# Reading a Binding Interface, One Substitution at a Time

Tyr67 of the target sits on a helix with its aromatic ring exposed, and the starting binder meets it from several sides. Nearby on the target lie Tyr63, the strand residues Trp90 to Ala94, and a loop running through Pro21 and Ile24. The target is an Ecp2 effector protein domain-containing protein from leotiomyceta; the binder is a 70-residue minibinder. Every structure here, and every verdict on whether a substitution helps or hurts binding, is computed, not measured.

Each candidate below changes the baseline, meaning the best design so far. What would you expect of each?

Target sequence: MLSNLIKLVSMALIGRAMAAPSPINPVMRVCYETETPNQLCYTAPDNIPQDVLVEDVQFIASYLRSYGAQIRTGRLFNMAAADAPDCGEWLVYAHGTAQAIAKHIDNTVNSSVLFADIATTIDGGVGANETQIAASLLGCGTDGGSLGVLVNTANPTYSGSTYPAGYVTSGILIKIVASGA

Starting binder sequence: MLYLQPFSDGGIIGYFVYDDDGTFIAEMEWDEDSTWADVELDGKEYRIYTDNPNDFNYSTVIRKIKELMK

Computed backbone of the complex, before any changes:
């Protein structure tokens, strides 16, 4: 009762007191391109380097990990096949020079992963060693890149009652690209 | 196409919603303890009720905002 009243006032103040967030600069994508979950760094000459600051990429990972630390809701990033057609790429988070993009690369499944696992895909995980960093999107340095979500299948959320029925952990590709590209 | 960006502040969780041009057009937010989410779209406010607060996720936010835009 009191917490609902406090919540209602807080949400109203946030909604009314907050200025609208600044515009983002979404990346324009050409329709349909086959991609795999294997690490691909956008290194010249075969690819177009994104010139992202490593600190901005680290910030994105830290933010997504903190967001995914909610006790009950908001922990899962869901990409249903019907909502994420092959051409579509979803903004996950943009910060400074970089943005994290999610692409659904398997039209036969509905996909759900923890935001914490997206964060690990980007930075290799909390306390990552050199091998783990190299296997993450930080391993692509300032070039940016793409990598399928590094899922911690041991996390009890993936077998728990809050995990959506019929969903799988495969099929999501994370990209680090320039925030203005 | 809609683009979403997650946000949280003091137990309020949600998404900012952007159009194809990157313009902010809506937000949807909820408290971890609530069975409803509040939406602001085009200067109008909506409350979306659910039996299961885990229904508030990226895919379902996209669906709900698109439904309200009709």
């Amino acid at each position: 009762m009191l917490s609902n009243l406090i919540k209602l006032v807080s949400m109203a103040l946030i909604g009314r007191a907050m200025a609208a967030p600044s515009p983002i600069n979404p990346v324009m994508r050409v329709c349909y391109e086959t991609e795999t979950p294997n690490q691909l760094c956008y290194t010249a000459p075969d690819n177009i380097p994104q010139d992202v600051l490593v600190e901005d990429v680290q910030f994105i990972a830290s933010y997504l990990r903190s967001y995914g630390a909610q006790i009950r809701t908001g922990r899962l990033f869901n990409m249903a096949a019907a909502d994420a057609p092959d051409c579509g790429e979803w903004l996950v988070y943009a910060h400074g020079t970089a943005q994290a993009i999610a692409k659904h690369i398997d039209n036969t499944v509905n996909s759900s992963v923890l935001f914490a696992d997206i964060a690990t895909t980007i930075d290799g995980g909390v306390g990552a060693n050199e091998t783990q960093i190299a296997a993450s999107l930080l391993g692509c340095g300032t070039d940016g890149g793409s990598l399928g979500v590094l899922v911690n299948t041991a996390n009890p959320t993936y077998s728990g009652s809050t995990y959506p029925a019929g969903y799988v952990t495969s099929g999501i590709l994370i990209k680090i690209v320039a925030s203005g590209a | 196409m809609l683009y979403l960006q997650p946000f949280s502040d003091g137990g309020i969780i949600g998404y900012f919603v952007y159009d194809d041009d990157g313009t902010f057009i809506a937000e949807m937010e909820w408290d971890e303890d609530s069975t409803w989410a509040d939406v602001e779209l085009d200067g109008k406010e909506y409350r979306i009720y659910t039996d299961n607060p885990n229904d508030f996720n990226y895919s379902t936010v996209i669906r709900k905002i698109k439904e309200l835009m009709k």

## 1. p.Pro6Val and p.Ile13Phe

Problem: Binder residue 6 lies on the first strand and residue 13 on the second. What happens when a proline becomes valine and an aliphatic isoleucine becomes aromatic phenylalanine?

Solution: The pair is predicted to be beneficial, and both substitutions enter the baseline. Pro6 packs against target Tyr67 and Tyr93, with a backbone hydrogen bond to Tyr63. Val6 keeps both rings, adds Phe115, and pairs backbone to backbone with Val92. Residue 13 formerly touches only Gln70; Phe13 reaches Tyr67 too. Elsewhere, binder Asp33 loses its salt bridge with Arg72. A plausible reason for the gain is the extra nonpolar and aromatic contact, though the two changes are not separated.

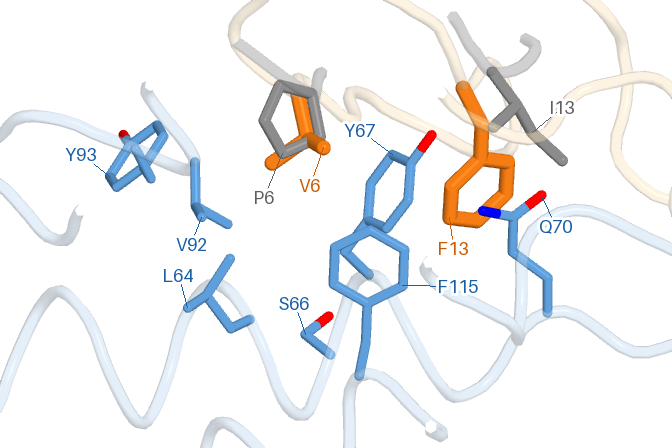
Close-up of p.Pro6Val and p.Ile13Phe, with old side chains gray, new ones orange, and target residues including Tyr67, Val92, Tyr93 and Phe115 blue. In every panel, a dashed line is a polar contact in that particular model; a bond that most other predictions lack is treated as absent in the text.

## 2. p.Tyr15Val and p.Phe16Ile

Problem: Two neighbouring aromatics on the second strand both become branched aliphatics. Does the strand still serve the interface?

Solution: This candidate is predicted to be strongly deleterious, so the baseline stands. Tyr15 makes only slight contact with target Tyr67, while Phe16 packs on Pro21. With Val15 and Ile16, the model no longer settles on a reliable placement, so there are no new contacts to compare. Losing two aromatic rings at once may be the cause, but the candidate cannot say which matters.

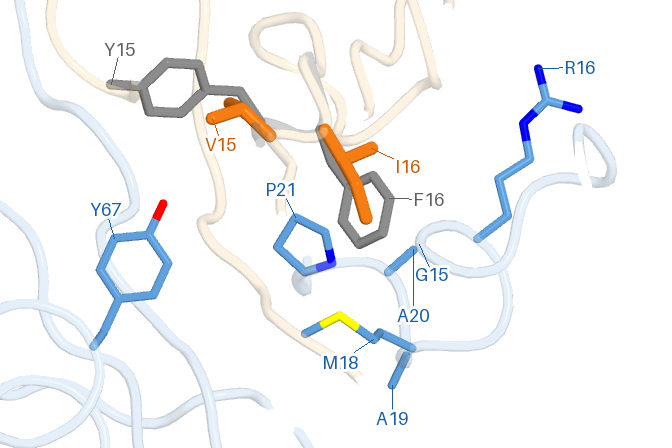
Close-up of p.Phe16Ile and p.Tyr15Val, with target residues including Arg16, Met18, Pro21 and Tyr67.

## 3. p.Phe16His, p.Tyr58His and p.Ile62Tyr

Problem: Histidine replaces an aromatic on the second strand and another on the binder's helix, where tyrosine also replaces Ile62. How does the interface respond?

Solution: A large predicted gain follows, and all three substitutions join the baseline. His16 still packs on target Pro21, as Phe16 does. On the helix, contacts actually shrink: Tyr58 touches Phe77, Trp90 and Phe115 and hydrogen-bonds to the backbone of Leu91 and Val92, whereas His58 keeps only Trp90. Ile62 packs on Trp90, but Tyr62 has no lasting contact. Elsewhere, binder Gly22 pairs with Ile24 through the backbone, and Glu32 gains Gln70 and a backbone pairing with Arg72. The contacts do not clearly explain so large a gain.

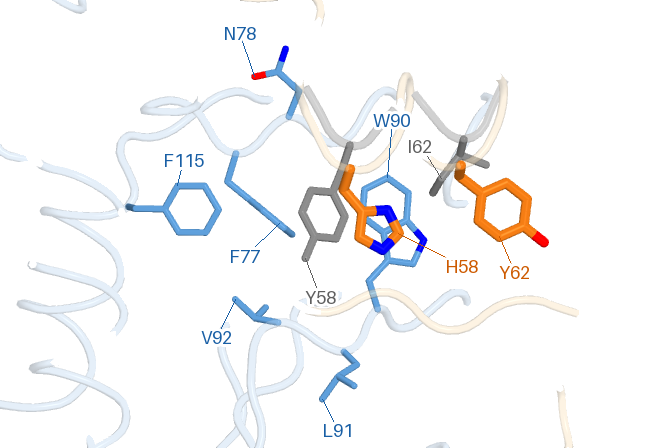
Close-up of p.Tyr58His and p.Ile62Tyr, with target residues including Phe77, Trp90, Leu91 and Phe115.

## 4. p.Asp20Glu and p.Phe24Glu

Problem: In the loop after the second strand, one acid is lengthened and one aromatic becomes an acid. Can this loop do without its ring?

Solution: A large predicted loss results, and neither substitution is kept. Asp20 only grazes target Pro26, but Phe24 packs on Ala20 and Pro21. Both new glutamates lack steady contacts, and the whole binder shifts. Binder His16 leaves Pro21, Gly14 loses its backbone bond to Tyr67, and Gly22 its pairing with Ile24. The charge of Glu24 probably suits this nonpolar patch poorly, though Asp20Glu comes along with it.

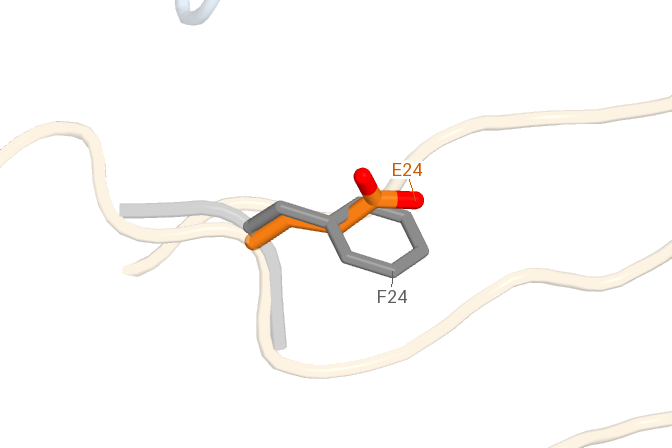
Close-up of p.Phe24Glu, with the old binder laid onto the new pose and no target residue near enough to draw.

## 5. p.Val6Glu, p.Glu32Lys and p.Asp33Glu

Problem: The first strand receives an acid at position 6, while a distant loop has one charge reversed and one acid lengthened. How much does charge matter here?

Solution: The set is predicted to be strongly deleterious, and the baseline is unchanged. Val6 sits against target Tyr67, Tyr93 and Phe115 and pairs with Val92. Glu32 touches Gln70 and Ile71 and pairs with the backbone of Arg72 and Thr73; Asp33 touches Ile71. None of this can be traced afterwards, because the model finds no dependable arrangement. A charged Glu6 among aromatic residues is one likely problem, but the loop changes could contribute.

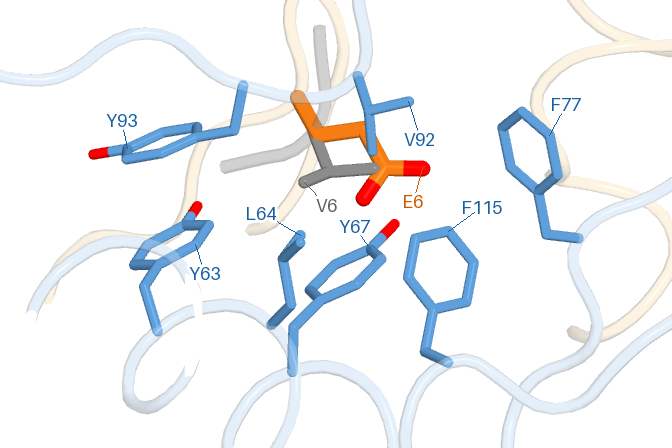
Close-up of p.Val6Glu, with target residues including Tyr63, Tyr67, Tyr93 and Phe115.

## 6. p.Phe7Asn, p.Ser34Tyr and p.Thr35Ser

Problem: A strand aromatic becomes polar, and two small loop residues change, one of them to bulky tyrosine. Which contacts survive?

Solution: Here again the predicted loss is large, and nothing carries forward. Residue 7 grazes target Tyr63 and Tyr67 both before and after. Ser34, by contrast, gives up its backbone hydrogen bonds to Arg72 and Thr73, and Ser35 lacks even the slight touch Thr35 has on Arg72. The binder shifts; its Glu32 loses its backbone pairings with Arg72 and Thr73, and Trp30 its hydrogen bond to Gln70. The weakened hold of this loop on the target may explain the result, but no single substitution can be blamed.

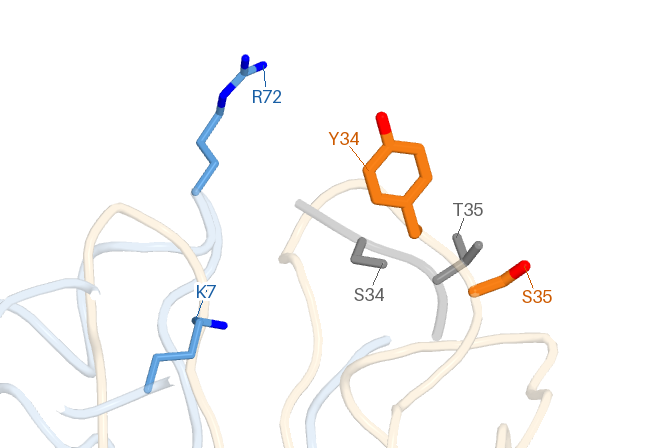
Close-up of p.Ser34Tyr and p.Thr35Ser, with target residues Lys7 and Arg72.

## 7. p.Val6Phe, p.Tyr15Gly and p.His16Ala

Problem: Position 6 gains a large ring while two neighbours on the second strand are cut down to glycine and alanine. Does the trade balance?

Solution: It is predicted to be strongly deleterious, leaving the baseline as it is. Val6 has its aromatic neighbours and its Val92 pairing; Tyr15 lightly touches target Tyr67, Phe77 and Phe115; His16 packs on Pro21. The altered binder has no trustworthy placement from which to read replacements. Glycine removes the whole Tyr15 side chain, which may be costly, but the larger Phe6 is an equally open suspect.

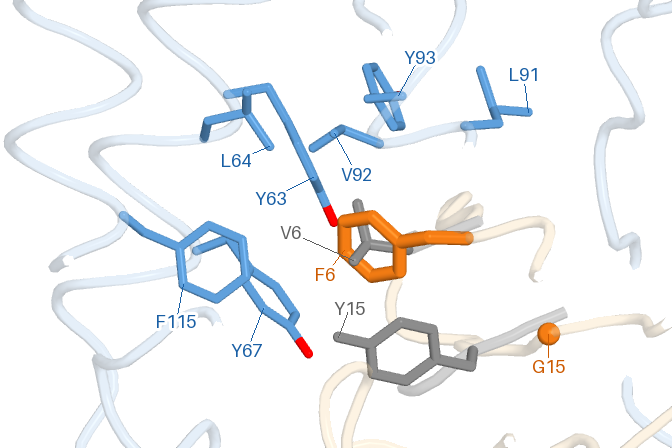
Close-up of p.Val6Phe and p.Tyr15Gly, with target residues including Tyr63, Tyr67, Tyr93 and Phe115.

## 8. p.Phe13Ile and p.His58Tyr

Problem: Both positions return to the residues of the starting design. Do the other substitutions now in the baseline make up for it?

Solution: They do not: the prediction is a large loss, and Phe13 and His58 stay. Phe13 packs on target Tyr67 and Gln70, but Ile13 lies against Arg75 instead. Residue 58 packs on Trp90 in either form. As the binder shifts, its Asn54 gains Ile71 and a hydrogen bond to Arg75, while Trp30 loses its bond to Gln70 and Glu32 its packing on Gln70 and Ile71. Ile13 has no aromatic ring to offer Tyr67, a possible reason, though Tyr58 is not cleared.

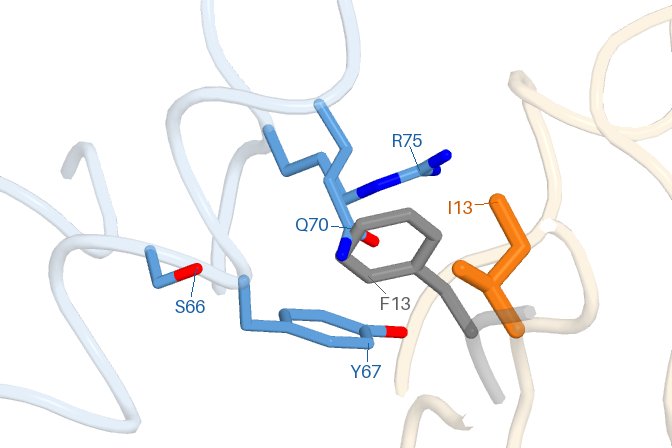
Close-up of p.Phe13Ile, with target residues Ser66, Tyr67, Gln70 and Arg75.

## 9. p.Gly14Leu, p.Glu40Lys and p.Ser59Lys

Problem: A glycine on the second strand gains a bulky side chain, while lysine replaces an acid on the fourth strand and a serine on the helix. Is there room, and do the charges fit?

Solution: The combination is predicted to be strongly deleterious, and the baseline remains. Gly14 makes a backbone hydrogen bond to target Tyr67, Glu40 lightly touches Met11, Ile14 and Gly15, and Ser59 hydrogen-bonds to Asp83. The model then loses any firm placement. Leu14 adds bulk close to Tyr67, a reasonable suspect; Lys59 has a charge opposite to that of Asp83, so charge at that site does not explain the loss.

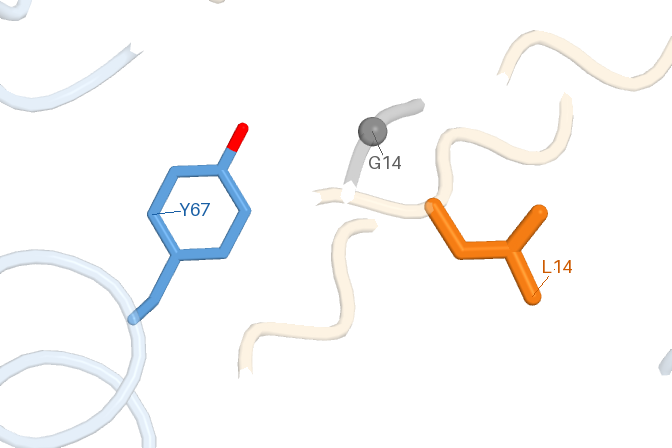
Close-up of p.Gly14Leu, with the variant laid onto the earlier design's pose and target Tyr67 drawn.

## 10. p.Tyr3Phe and p.Asp33Asn

Problem: One substitution removes a hydroxyl on the first strand; the other removes a charge in a loop. Are these polar features needed?

Solution: Together they are predicted to be neutral, so they are not adopted. Phe3 packs on target Pro26 just as Tyr3 does. Asp33 touches Ile71, while Asn33 only brushes Arg72. Small exchanges occur elsewhere: binder His58 gains Phe77 and Pro53 a backbone bond to Thr73, but Glu32 loses its packing on Gln70 and its bond to Thr73. Tyr3 makes no polar contact in the baseline, which fits the lack of effect.

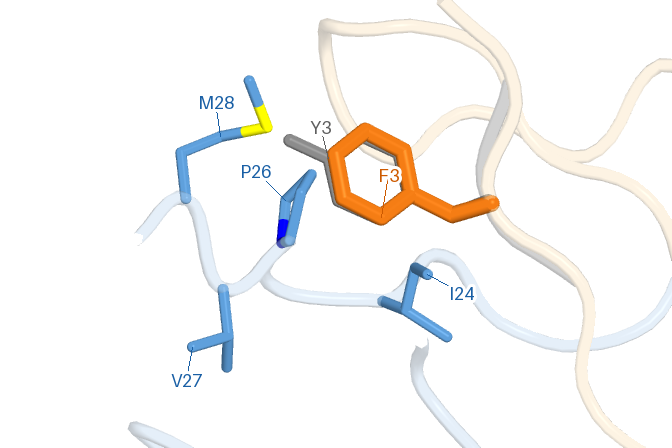
Close-up of p.Tyr3Phe, with target residues Ile24, Pro26, Val27 and Met28.

## 11. p.Ser8Phe and p.Ser34Glu

Problem: A small polar residue on the first strand becomes a large aromatic, and a loop serine becomes an acid. Does more surface mean better binding?

Solution: Not in this case: the prediction is neutral, and the baseline keeps both serines. Ser8 has a backbone hydrogen bond to target Tyr63; Phe8 retains it and packs on Tyr63, Ser66, Tyr67 and Gln70. Glu34, however, lacks the backbone bonds of Ser34 to Arg72 and Thr73. The binder shifts, with its Val6 leaving Tyr93 and Gly14 losing its bond to Tyr67. New nonpolar contact may simply be offset by these losses.

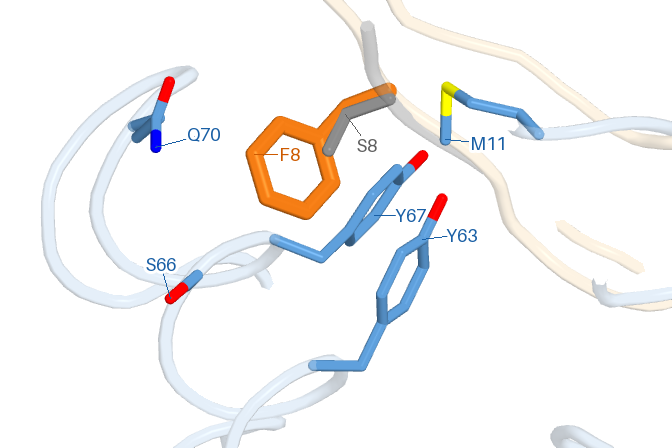
Close-up of p.Ser8Phe, with the old binder laid onto the new pose and target residues including Tyr63, Ser66, Tyr67 and Gln70.

## 12. p.Tyr18Arg and p.Glu45Leu

Problem: An aromatic on the second strand becomes positively charged, and an acid on the fifth becomes nonpolar. What do their target partners make of it?

Solution: The pair is predicted to be deleterious, a plain loss, and is set aside. Tyr18 packs on target Pro23 and Ile24 and hydrogen-bonds to the backbone of Ser22; Glu45 packs on Met11 and forms a salt bridge with Arg16. Neither replacement holds a steady contact, and as the binder shifts, its His16 and Phe24 both leave Pro21. Uncharged Leu45 cannot form a salt bridge with Arg16, which may be part of the cost.

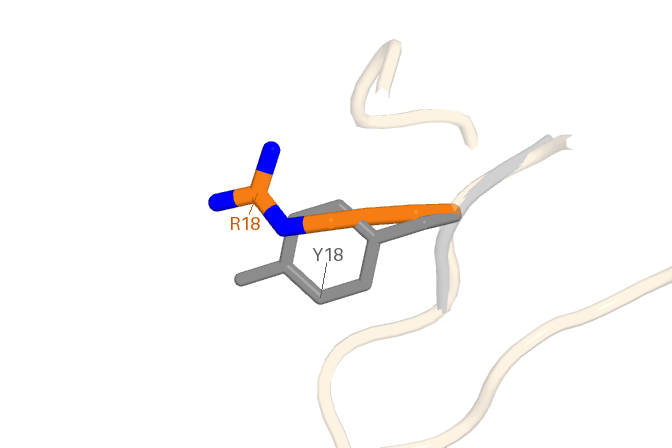
Close-up of p.Tyr18Arg, with the old binder laid onto the new pose and no target residue near enough to draw.

## 13. p.Val6Ile and p.Phe13Leu

Problem: Both positions stay nonpolar; one side chain grows slightly and the other loses its ring. Is hydrophobicity enough?

Solution: Evidently not, since the predicted loss is large and the baseline holds. Ile6 keeps every contact of Val6 and adds target Tyr63 and Leu64. Leu13 still packs on Tyr67 and Gln70. The visible losses lie elsewhere, where binder Trp30 gives up its bond to Gln70 and Glu32 its backbone pairings with Arg72 and Thr73. The missing ring at position 13 may matter, but the local contacts do not show why.

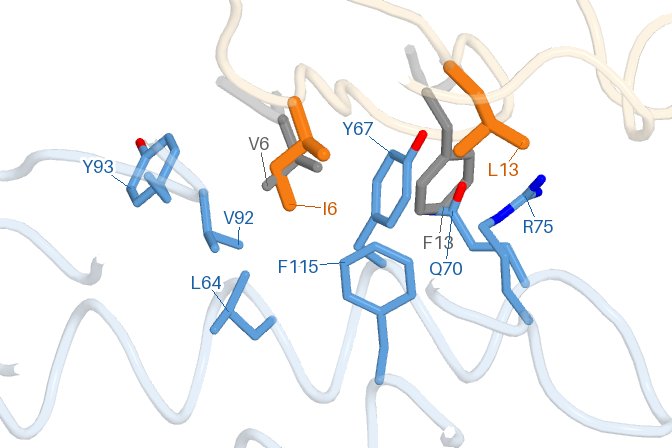
Close-up of p.Val6Ile and p.Phe13Leu, with target residues including Leu64, Tyr67, Gln70 and Phe115.

## 14. p.Tyr3Gln and p.Ser8Leu

Problem: On the first strand, an aromatic becomes a polar amide and a serine becomes an aliphatic. Which way does the balance tip?

Solution: The pair is predicted to be beneficial, a plain gain, and both join the baseline. Tyr3 packs only on target Pro26; Gln3 touches Ile24, Pro26 and Val27 and hydrogen-bonds to the backbone of Val27. Leu8 preserves the backbone bond to Tyr63 and adds packing on Tyr63, Ser66 and Tyr67. The polar bond and the added nonpolar contact are both plausible contributors, with their shares unknown.

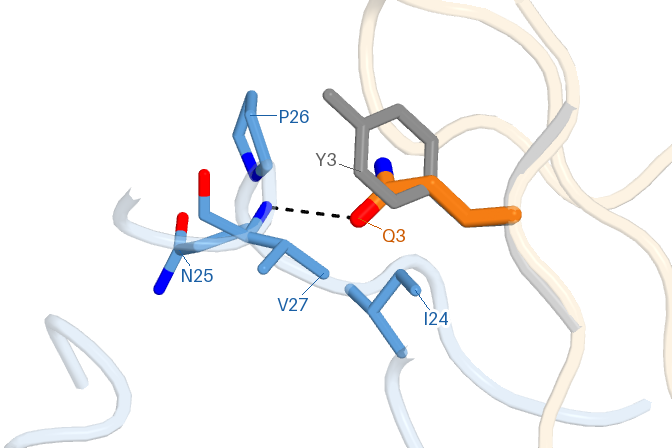
Close-up of p.Tyr3Gln, with target residues Ile24, Asn25, Pro26 and Val27.

## 15. p.Gly11Asp, p.Asp20Glu and p.Phe24Glu

Problem: The loop pair at 20 and 24 returns on the improved baseline, joined by a new acid at position 11. Is the outcome different now?

Solution: No, the prediction is again a large loss, and the baseline stays put. Position 11 has no steady target contact before or after. Asp20 just grazes target Pro26, and Phe24 packs on Pro21; both glutamates lose touch. The binder shifts, its Gln3 trading Pro26 for a hydrogen bond to the backbone of Leu91, while His16 leaves Pro21 and Tyr18 leaves Pro23. An acid in place of a nonpolar ring beside Pro21 remains a likely cause.

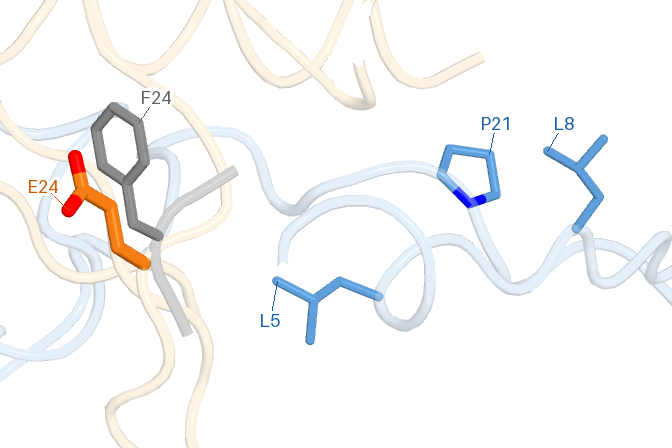
Close-up of p.Phe24Glu, with target residues Leu5, Leu8 and Pro21.

## 16. p.Asp20Glu, p.Phe24Glu and p.Lys66Arg

Problem: The same loop pair now comes with a charge-preserving change on the helix. Does that companion alter the picture?

Solution: The set is predicted to be strongly deleterious, and none of it is kept. Residue 66 lacks steady target contact as either lysine or arginine. Phe24 again loses target Pro21, and the shifted binder loses Gln3 on Pro26, His16 on Pro21 and Tyr18 on Pro23. The poor match between an acid and a nonpolar patch fits once more, although substitutions 20 and 24 are never tested apart.

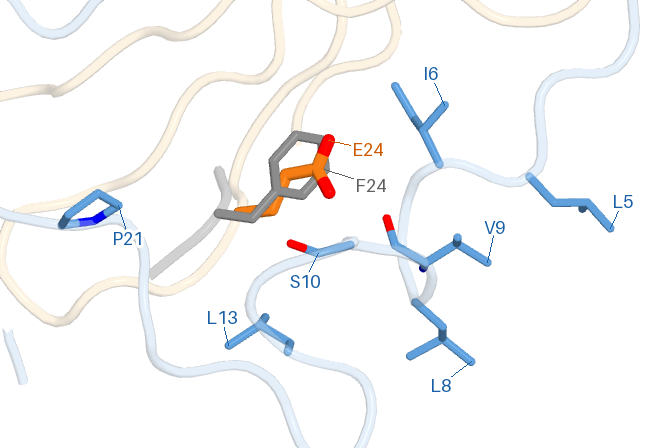
Close-up of p.Phe24Glu, with target residues including Leu5, Leu8, Leu13 and Pro21.

## The overall best

The best design is the baseline set by p.Tyr3Gln and p.Ser8Leu, which also carries p.Pro6Val, p.Ile13Phe, p.Phe16His, p.Tyr58His and p.Ile62Tyr. Its predicted gain over the start is large.

Final binder sequence: MLQLQVFLDGGIFGYHVYDDDGTFIAEMEWDEDSTWADVELDGKEYRIYTDNPNDFNHSTVYRKIKELMK

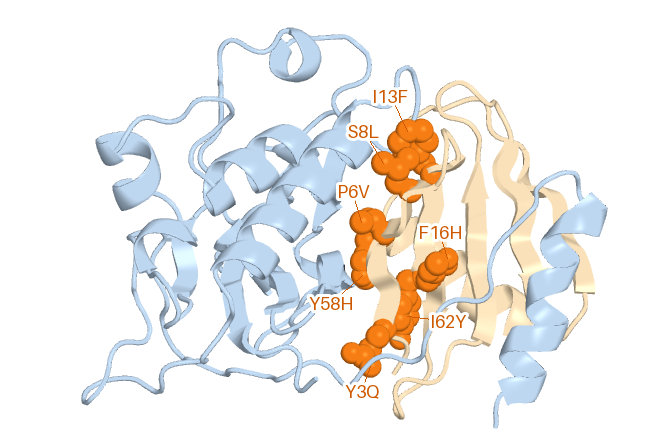
The whole final complex, with the target pale blue, the binder pale orange, and side chains that differ from the start shown as orange spheres.

## What this target wants from a binder

The predictions favor a first strand that is mostly nonpolar where it meets the target's aromatics. Val6 suits the pocket of Tyr63, Tyr67, Tyr93 and Phe115; glutamate, phenylalanine and isoleucine there all appear in losing sets, though never alone. Leu8 adds nonpolar contact, while Phe8 came out neutral in different company. At the strand's edge, Gln3 can bond to the backbone of Val27.

On the second strand, an aromatic at 13 is favored beside Tyr67 and Gln70, since both aliphatic replacements accompany large losses. Keeping Gly14 and Tyr15 looks prudent, position 16 accepts histidine, and Tyr18 suits Pro23 and Ile24. In the next loop, Phe24 belongs against Pro21; an acid there is the most repeated warning, always alongside p.Asp20Glu.

Charge has its place at the edges: Glu45 near Arg16 in an earlier baseline, and Arg63 with Asp83. Trp30 and Glu32 hold Gln70 and Arg72, and disturbing that loop often accompanies a loss. His58 on Trp90 belongs to the favored design for reasons the contacts leave open. Above all, avoid burying charge among the aromatics, and do not assume that more contact means a better prediction.